The target is a plasmid stabilization protein from the Bacteroidota/Chlorobiota group.

Target sequence: MKLVLHSKASHELEDITEWYENKEPGLGADFILDFEISLQTIKRHPESGTPLTPNERRFSLSKFPYGIIYSLDIDGIIVFAIMHIKRKPDYWSSRKEI

Starting nanobody, numbered sequentially along the chain: QVQLQESGGGLVQAGGSLRLSCAAAGRTYSILYMGWFRQAPGKEREFVGTMNRVDGTTYYADSVKGRFIISRDNAKNTVYLQMNSLKPEDTAVYYCAASPVAFTETPENGYWGQGTQVTVSS

This is the structural model for those sequences.
């Protein structure tokens, strides 16, 4: 199953990982591994995320207060955002047009 | 933004060994996977192998499995490709690639090096 990060989701991944690493050495690695495990779960079970819209779902990370916002179609999975749980739930919606 | 620099290419006799290096600079914390592709003259670029830089897990193309070993030095943000038992068909330009997600084909969110030539003579 093909999985692609939207460029802004990729930037969020970079920013969040760096932020945690600056808080404590090794914490960025913990975040990125939680993210990777979550992505592998989504790839194996694309329906496991909580529906947010007719076409998009959220998969919560297990150790960090973030969710992966993604869509699924026949060609694969697009990750639109890595969203902090306190963020406005639809801030990523414009990313669907790109 | 991430910049990748390959080194270590050259001419080697069949049966010999060569080690390539790829150093990453810039915003590297989210680059979970680093790996290698190669392109022989007149052929499409092909996957060689990839590594999860945090846990060290590797995946290899069948054509190089058992002969090529990817390793890392995370303090230097560098991955290596140790190429053993080289064959003339391993002759190609080798490209380092980096991506936040796993790849076994050209990553859409990937960063690329400039390539380094490996030539295996018989």
């Amino acid at each position: 199953m093909k999985l692609v990060l939207h460029s802004k989701a990729s930037h969020e991944l970079e920013d969040i990982t760096e932020w945690y690493e600056n808080k404590e050495p090794g914490l960025g690695a913990d975040f990125i591994l939680d993210f990777e495990i979550s992505l592998q779960t989504i790839k194996r079970h694309p329906e496991s995320g909580t529906p947010l819209t007719p076409n998009e779902r959220r998969f919560s990370l297990s150790k960090f207060p973030y969710g992966i916002i993604y869509s699924l179609d026949i060609d694969g999975i697009i990750v639109f955002a890595i969203m902090h749980i306190k963020r406005k739930p639809d801030y990523w919606s414009s990313r669907k047009e790109i | 933004q991430v910049q990748l620099q390959e080194s270590g290419g050259g001419l080697v006799q069949a049966g010999g060994s060569l080690r390539l290096s790829c150093a990453a600079a810039g915003r590297t914390y989210s680059i979970l996977y680093m790996g290698w592709f190669r392109q022989a003259p007149g052929k499409e670029r092909e996957f060689v192998g990839t590594m999860n830089r945090v846990d060290g897990t590797t995946y290899y193309a069948d054509s190089v499995k058992g002969r090529f070993i990817i390793s890392r030095d995370n303090a230097k943000n560098t991955v290596y490709l140790q190429m053993n038992s080289l064959k003339p068909e391993d002759t190609a330009v080798y490209y380092c690639a980096a991506s936040p997600v796993a790849f076994t084909e050209t990553p859409e969110n990937g960063y690329w090096g400039q390539g380094t030539q490996v030539t295996v003579s018989s």

Every structure and every conclusion about binding here is computed rather than measured.

The first design combines Y29H, S30T, L32W and N109M, and predicted binding is sharply reduced. In the starting nanobody, Tyr29, Ser30 and Leu32 of CDR1 rest against the target's helices, while Asn109 hydrogen-bonds to the backbone of target Leu5. The variant has no reliable pose, so the loss cannot be traced to one mutation.

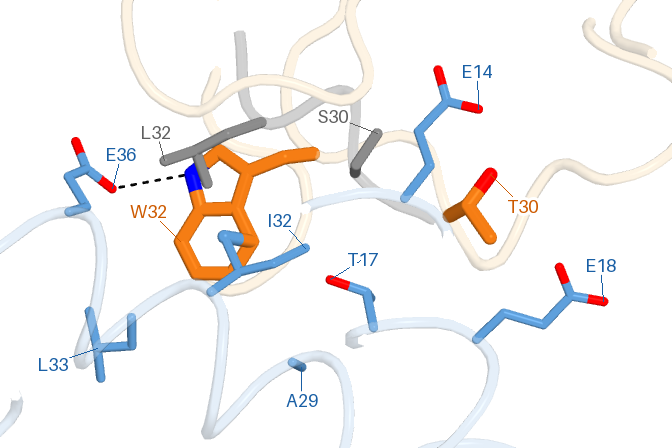
L32W and S30T near target Glu14, Ile32 and Glu36, with old side chains in gray, new ones in orange and target residues in blue. Each close-up shows one of several predicted models, with close polar atoms joined by dashes; the text follows the consensus of the predictions, so the two can differ.

A102N, in CDR3, is predicted to boost binding. Ala102 only grazes target Gln40, and Asn102 only grazes target Glu36. A polar amide seems suited to these polar neighbors, but such faint contacts do not explain the gain. This design becomes the parent sequence.

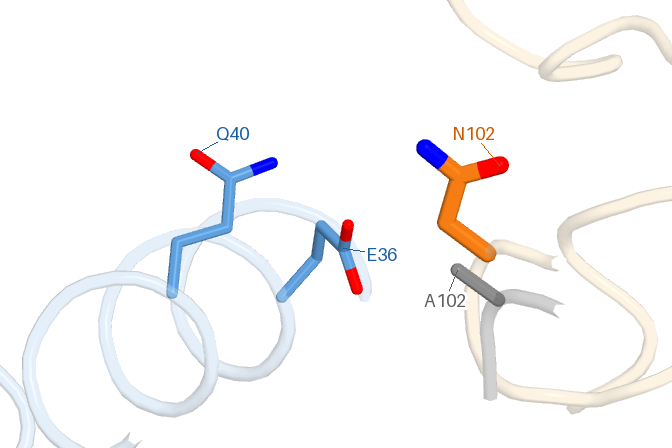
A102N beside target Glu36 and Gln40.

With T28V, N52S, V101I and E108R, predicted binding falls far below that of the parent sequence. Ile101 packs more fully than valine, against target Leu5, Phe35 and Leu39. However, the backbone hydrogen bond from binder position 28 to target Glu14 disappears, as does packing by binder Ser30 and Val54. Arg108 also gives up glutamate's salt bridge to target Lys2, a like charge it may avoid.

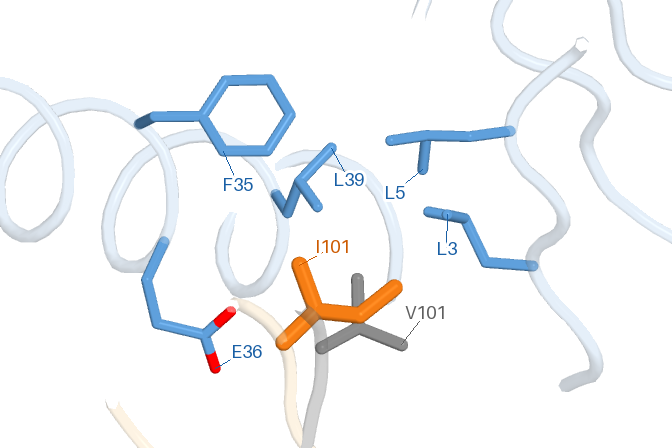
V101I among target Leu5, Phe35 and Leu39.

V54A, D55T and E105Y together improve predicted binding, and the pose shifts. Glu105 had no stable contact, whereas Tyr105 packs against target Leu3, Leu39 and Lys43 and forms a backbone-to-backbone hydrogen bond with Leu5 on the target's strand. A ring suits these greasy side chains and the lysine's aliphatic stem, making it the likeliest contributor, though it is not tested alone.

Ala54 keeps target Leu33 but loses Ala29, and Thr55 makes no lasting contact. Binder Leu32, Val101 and Asn102 gain contacts with target Leu33, Phe35 and Glu36, respectively, while CDR1 loses some with target Leu13, Asp15 and Glu18. All three mutations join the parent sequence.

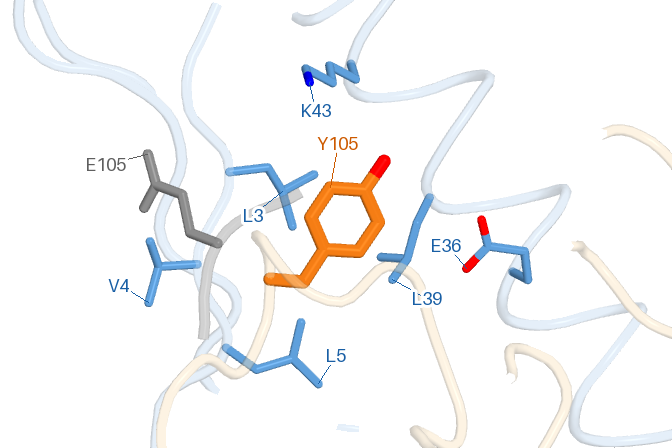
E105Y near target Leu3, Leu5, Leu39 and Lys43, with the old binder laid onto the new pose.

The combination of L32G, Y105R and T106A is predicted to diminish binding greatly, leaving no dependable pose. Glycine removes the side chain that covered target Ile32, Leu33 and Glu36, and alanine trims the one resting on target Leu5. Arginine would replace the tyrosine ring with a positive charge beside target Lys43. Any of these could contribute.

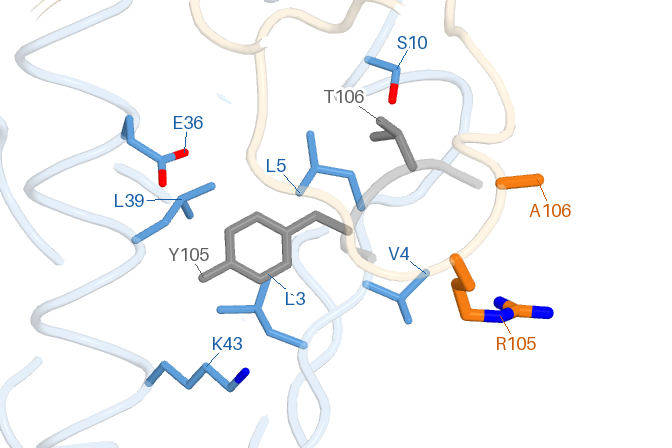
Y105R and T106A near target Leu5, Leu39 and Lys43, laid onto the earlier pose.

Predicted binding is improved by R27K, S99A, T106Q and G110A. Lys27 preserves arginine's salt bridge to target Glu18. Gln106 packs on target Leu5 as threonine did, and its longer polar side chain adds a hydrogen bond to target Ser10. That bond may help, but Ala99 and Ala110, which make no stable target contact, could matter through loop shape. Although binder Pro100 loses its packing on target Leu13, all four mutations enter the parent sequence.

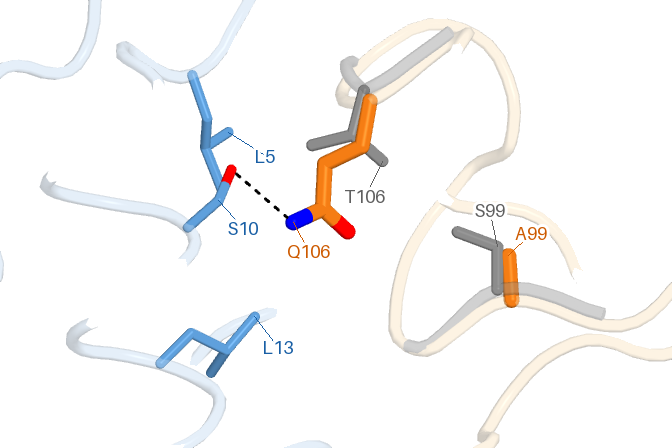
T106Q and S99A near target Leu5, Ser10 and Leu13.

Y29N on its own sharply reduces predicted binding. Tyr29 lies across target Thr17 and Glu21, and with asparagine no convincing pose emerges. The small amide probably cannot replace the ring's broad contact with the helix.

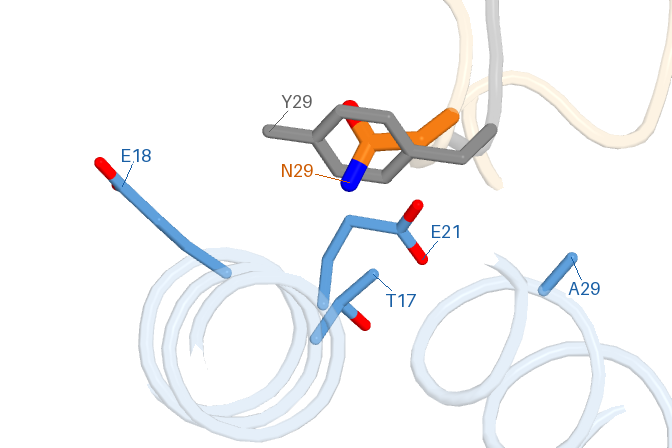
Y29N beside target Thr17, Glu18 and Glu21.

When Y29N is accompanied by S30L and P100K, predicted binding is essentially unchanged from the parent sequence. Asn29 hydrogen-bonds to target Glu21, and two residues that had only skimmed the surface now engage it. Leu30 packs on target Glu21, Gly28 and Ile32, while Lys100 lies along target Leu13, Thr17 and Ile32 and forms a salt bridge with Glu14. Together they appear to compensate for the missing ring, but the parent sequence stays.

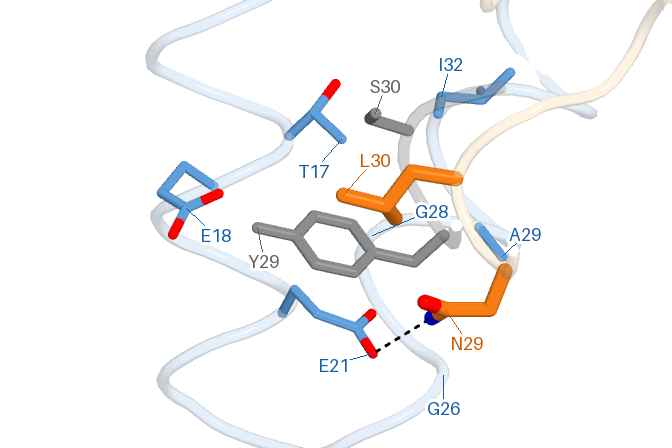
Y29N and S30L near target Thr17, Glu21, Gly28 and Ile32.

A design carrying T55Y, Y59G, P100L and Y105R shows greatly reduced predicted binding and no trustworthy pose. Thr55, Tyr59 and Pro100 had little or no target contact, so suspicion falls on losing Tyr105 from the patch around target Leu3 and Leu39. Effects of the other mutations on loop shape remain possible.

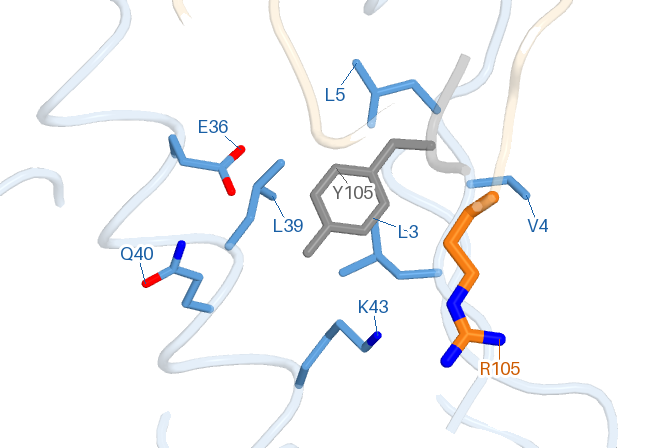
Y105R near target Leu3, Leu39 and Lys43, laid onto the earlier pose.

L32F, Y33S, N102R and Q106L are predicted to diminish binding severely. Arg102 adds a salt bridge to target Glu36, but Ser33 loses tyrosine's hydrogen bonds to target Glu36 and Gln40. Phe32 no longer packs on target Ile32 or Leu33, and Leu106 cannot hydrogen-bond to target Ser10. One new charge pair apparently does not offset these losses.

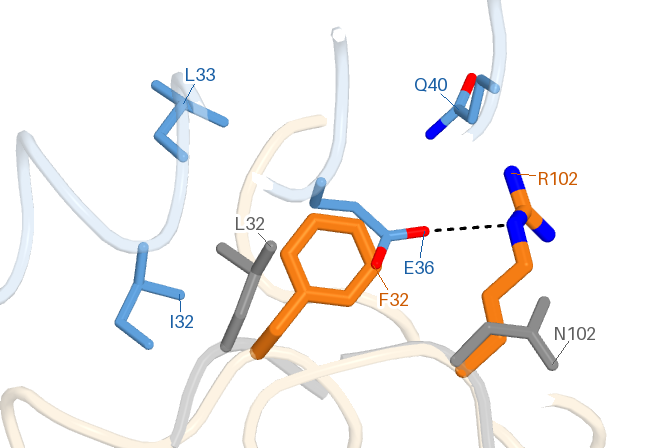
L32F and N102R near target Ile32, Leu33, Glu36 and Gln40.

The single mutation S30V reduces predicted binding. Serine and valine both just brush target Thr17 and Ile32, so the contacts offer no explanation.

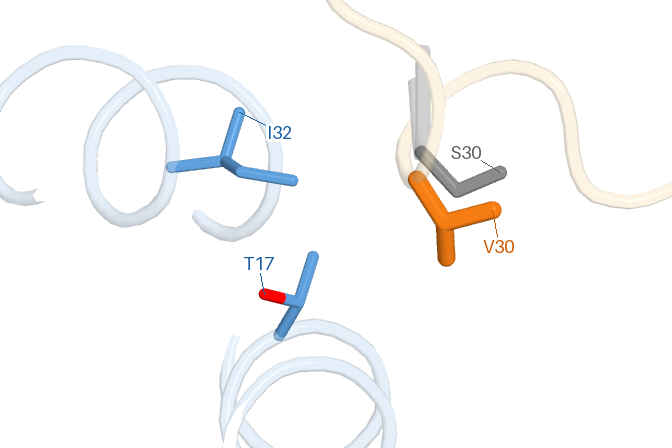
S30V beside target Thr17 and Ile32.

S30W leaves predicted binding about the same. Unlike serine, the large indole packs against target Leu13, Glu14, Thr17 and Ile32, while binder Val101 loses its packing on target Glu36. There is evidently room for bulk here, but filling it brings no net benefit, and the parent sequence keeps Ser30.

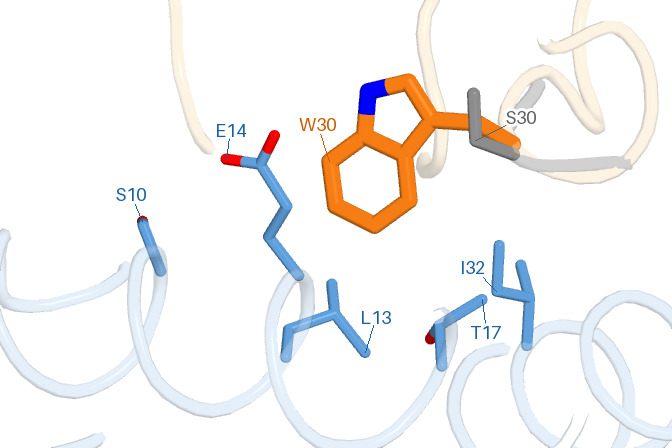
S30W among target Leu13, Glu14, Thr17 and Ile32.

With Y29M, I31R, L32T and N109R, predicted binding drops steeply and the pose becomes uncertain. Ile31 and Asn109 were peripheral, but Tyr29 and Leu32 supplied much of CDR1's packing. Methionine lacks the flat ring, and threonine is shorter and more polar than leucine, which may suit target Ile32 and Leu33 poorly.

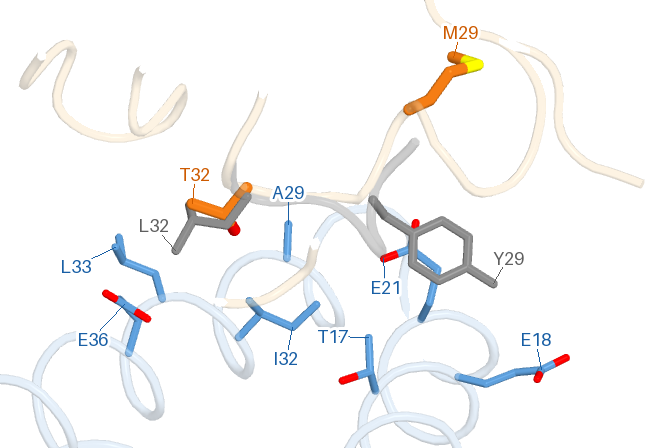
Y29M and L32T near target Thr17, Glu21, Ile32 and Leu33, laid onto the earlier pose.

K27Q, Y33L and P100L are predicted to diminish binding markedly, with no credible pose. Neutral glutamine cannot keep the salt bridge to target Glu18, and Leu33 in the binder has no hydroxyl for target Glu36 and Gln40. Replacing proline may also loosen CDR3, though these effects cannot be separated.

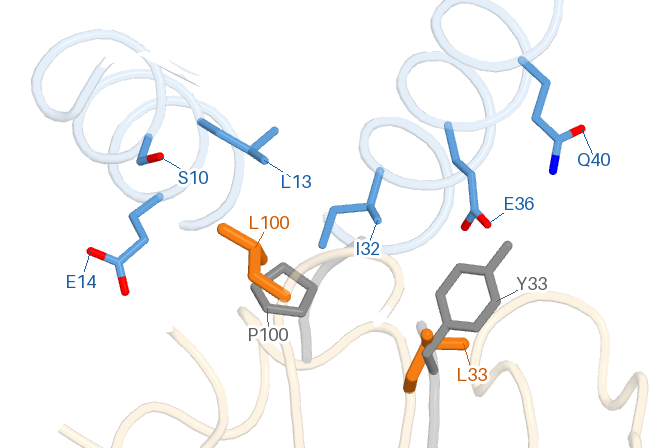
Y33L and P100L near target Leu13, Glu36 and Gln40.

Predicted binding is reduced by S30Q, N52Y and Y59S. Tyr52 packs on target Glu36, which asparagine only brushed, and binder Pro100 regains target Leu13. Gln30 remains marginal and Ser59 makes no stable contact. Binder Ala54 loses target Leu33, hinting that CDR2 sits less well, but the cause is unclear.

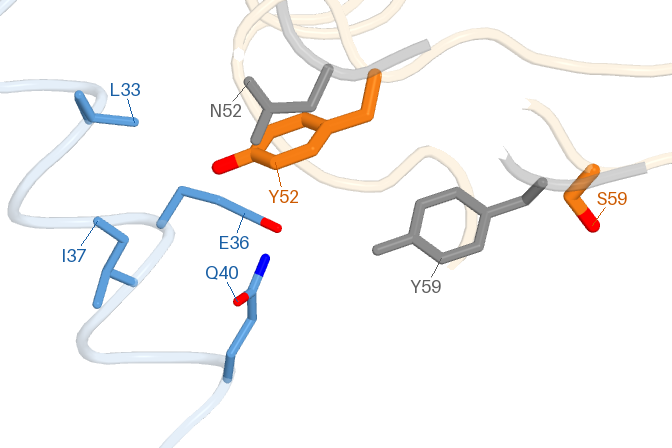
N52Y and Y59S near target Leu33, Glu36 and Gln40.

Y29R, L32A and P100V bring a large reduction in predicted binding and a shifted pose. Arg29 keeps target Glu21 and hydrogen-bonds to Asn22, and Val100 packs on target Leu13 and Glu14, which binder Tyr111 also reaches. Ala32, however, retains only a trace of leucine's packing. Binder Ala54 loses target Leu33 and binder Gln106 loses its bond to target Ser10, so the new contacts seem a poor exchange.

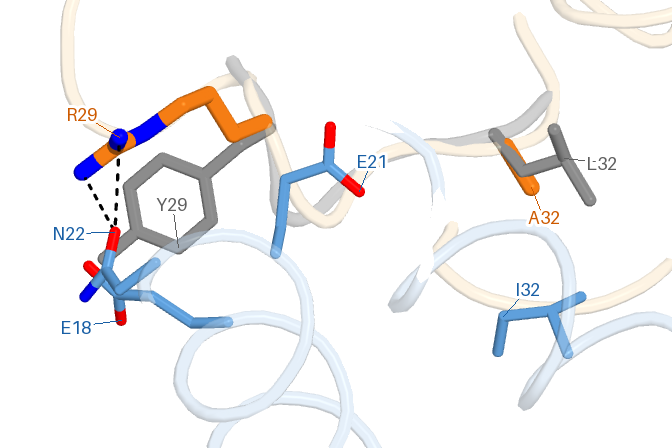
Y29R and L32A near target Glu21, Asn22 and Ile32, with the old binder laid onto the new pose.

After Y29F, predicted binding is practically unchanged. Phenylalanine keeps tyrosine's packing on target Thr17 and Glu21 and adds Glu18, suggesting that the ring matters and the hydroxyl is dispensable. The parent sequence retains Tyr29.

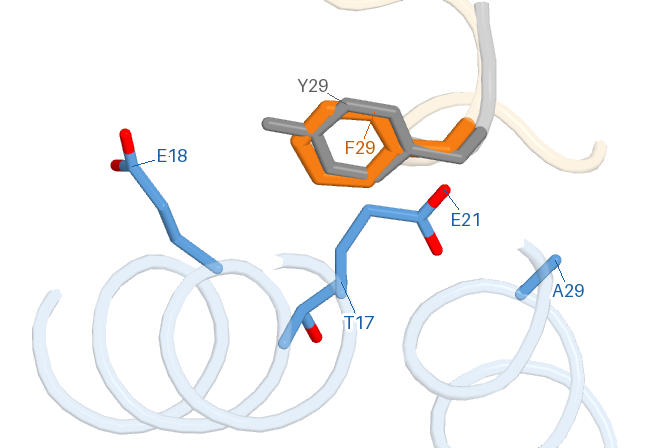
Y29F against target Thr17, Glu18 and Glu21.

S30R, T55S and T104L are predicted to diminish binding. Arg30 forms salt bridges with target Glu14 and Glu18, well beyond serine's faint contacts, and binder Tyr29, Pro100 and Val101 gain contacts too. Ser55 and Leu104 offer little, and binder Ala54 again leaves target Leu33. Exposed salt bridges may be worth less than that packing, but the contacts do not settle it.

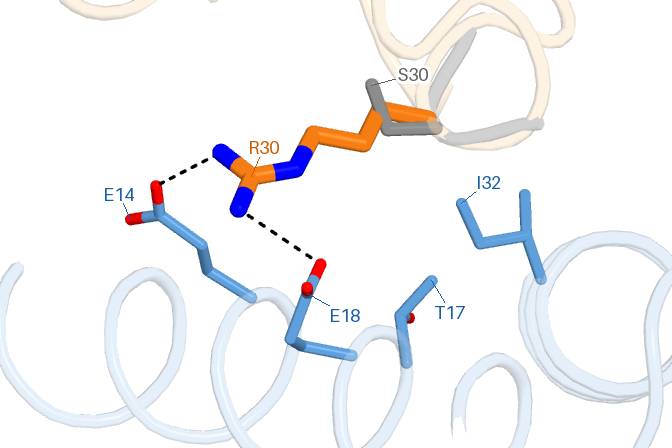
S30R near target Glu14, Thr17 and Glu18.

With L32M, P100F, Y105Q and Q106F, predicted binding is greatly reduced and no reliable pose is found. Gln105 lacks the ring that covered target Leu3, Leu5, Leu39 and Lys43, and Phe106 cannot hydrogen-bond to target Ser10. Flexible Met32 and bulky Phe100 may add to the disruption.

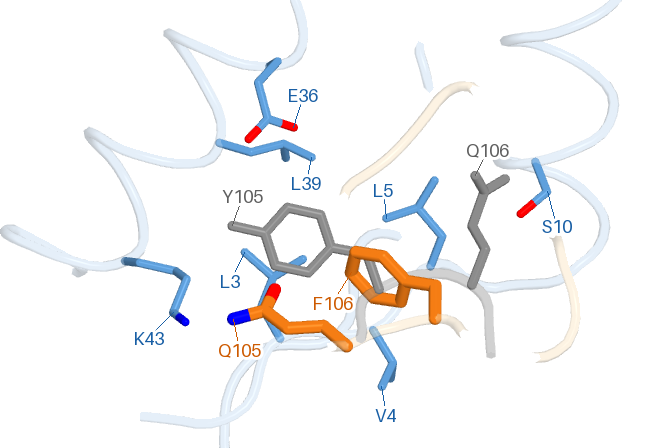
Y105Q and Q106F near target Leu5, Ser10 and Leu39, laid onto the earlier pose.

The best design carries R27K, V54A, D55T, S99A, A102N, E105Y, T106Q and G110A. Its predicted binding is greatly improved over the starting nanobody, and its interface is modelled with confidence.

Final sequence: QVQLQESGGGLVQAGGSLRLSCAAAGKTYSILYMGWFRQAPGKEREFVGTMNRATGTTYYADSVKGRFIISRDNAKNTVYLQMNSLKPEDTAVYYCAAAPVNFTYQPENAYWGQGTQVTVSS

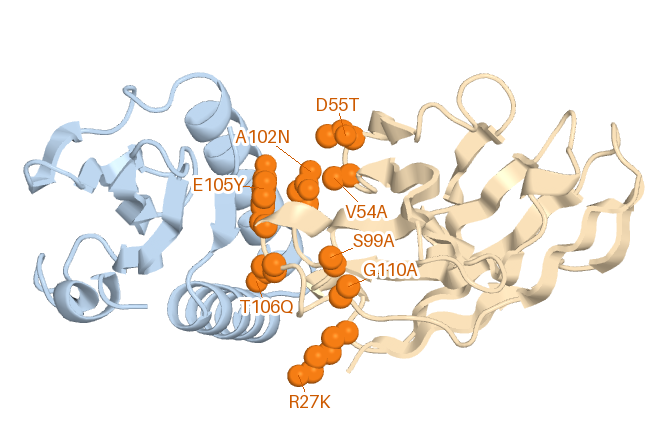
The whole final complex, with the target in pale blue, the binder in pale orange and side chains that differ from the start as orange spheres.

The predictions favor a binder that spans this target's helices and reaches its strand. In CDR3, that means an aromatic residue at 105 over target Leu3, Leu5, Leu39 and Lys43, and a glutamine at 106 that reaches target Ser10. Binder Val101 packs on target Phe35 and Glu36, and Asn102 adds a backbone hydrogen bond to that glutamate.

In CDR1, they favor a positive charge at 27 for target Glu18, an aromatic ring at 29 over target Thr17 and Glu21, leucine at 32 against target Ile32 and Leu33, and tyrosine at 33 to hydrogen-bond with target Glu36 and Gln40. In CDR2, a small nonpolar residue at 54 suffices to touch target Leu33.

Every design that replaces binder Leu32, Tyr33 or Tyr105 has much lower predicted binding, although each also carries other mutations. The predictions further argue against valine at 30, against removing the ring at 29 without compensating contacts nearby, and against trading established packing for extra surface salt bridges.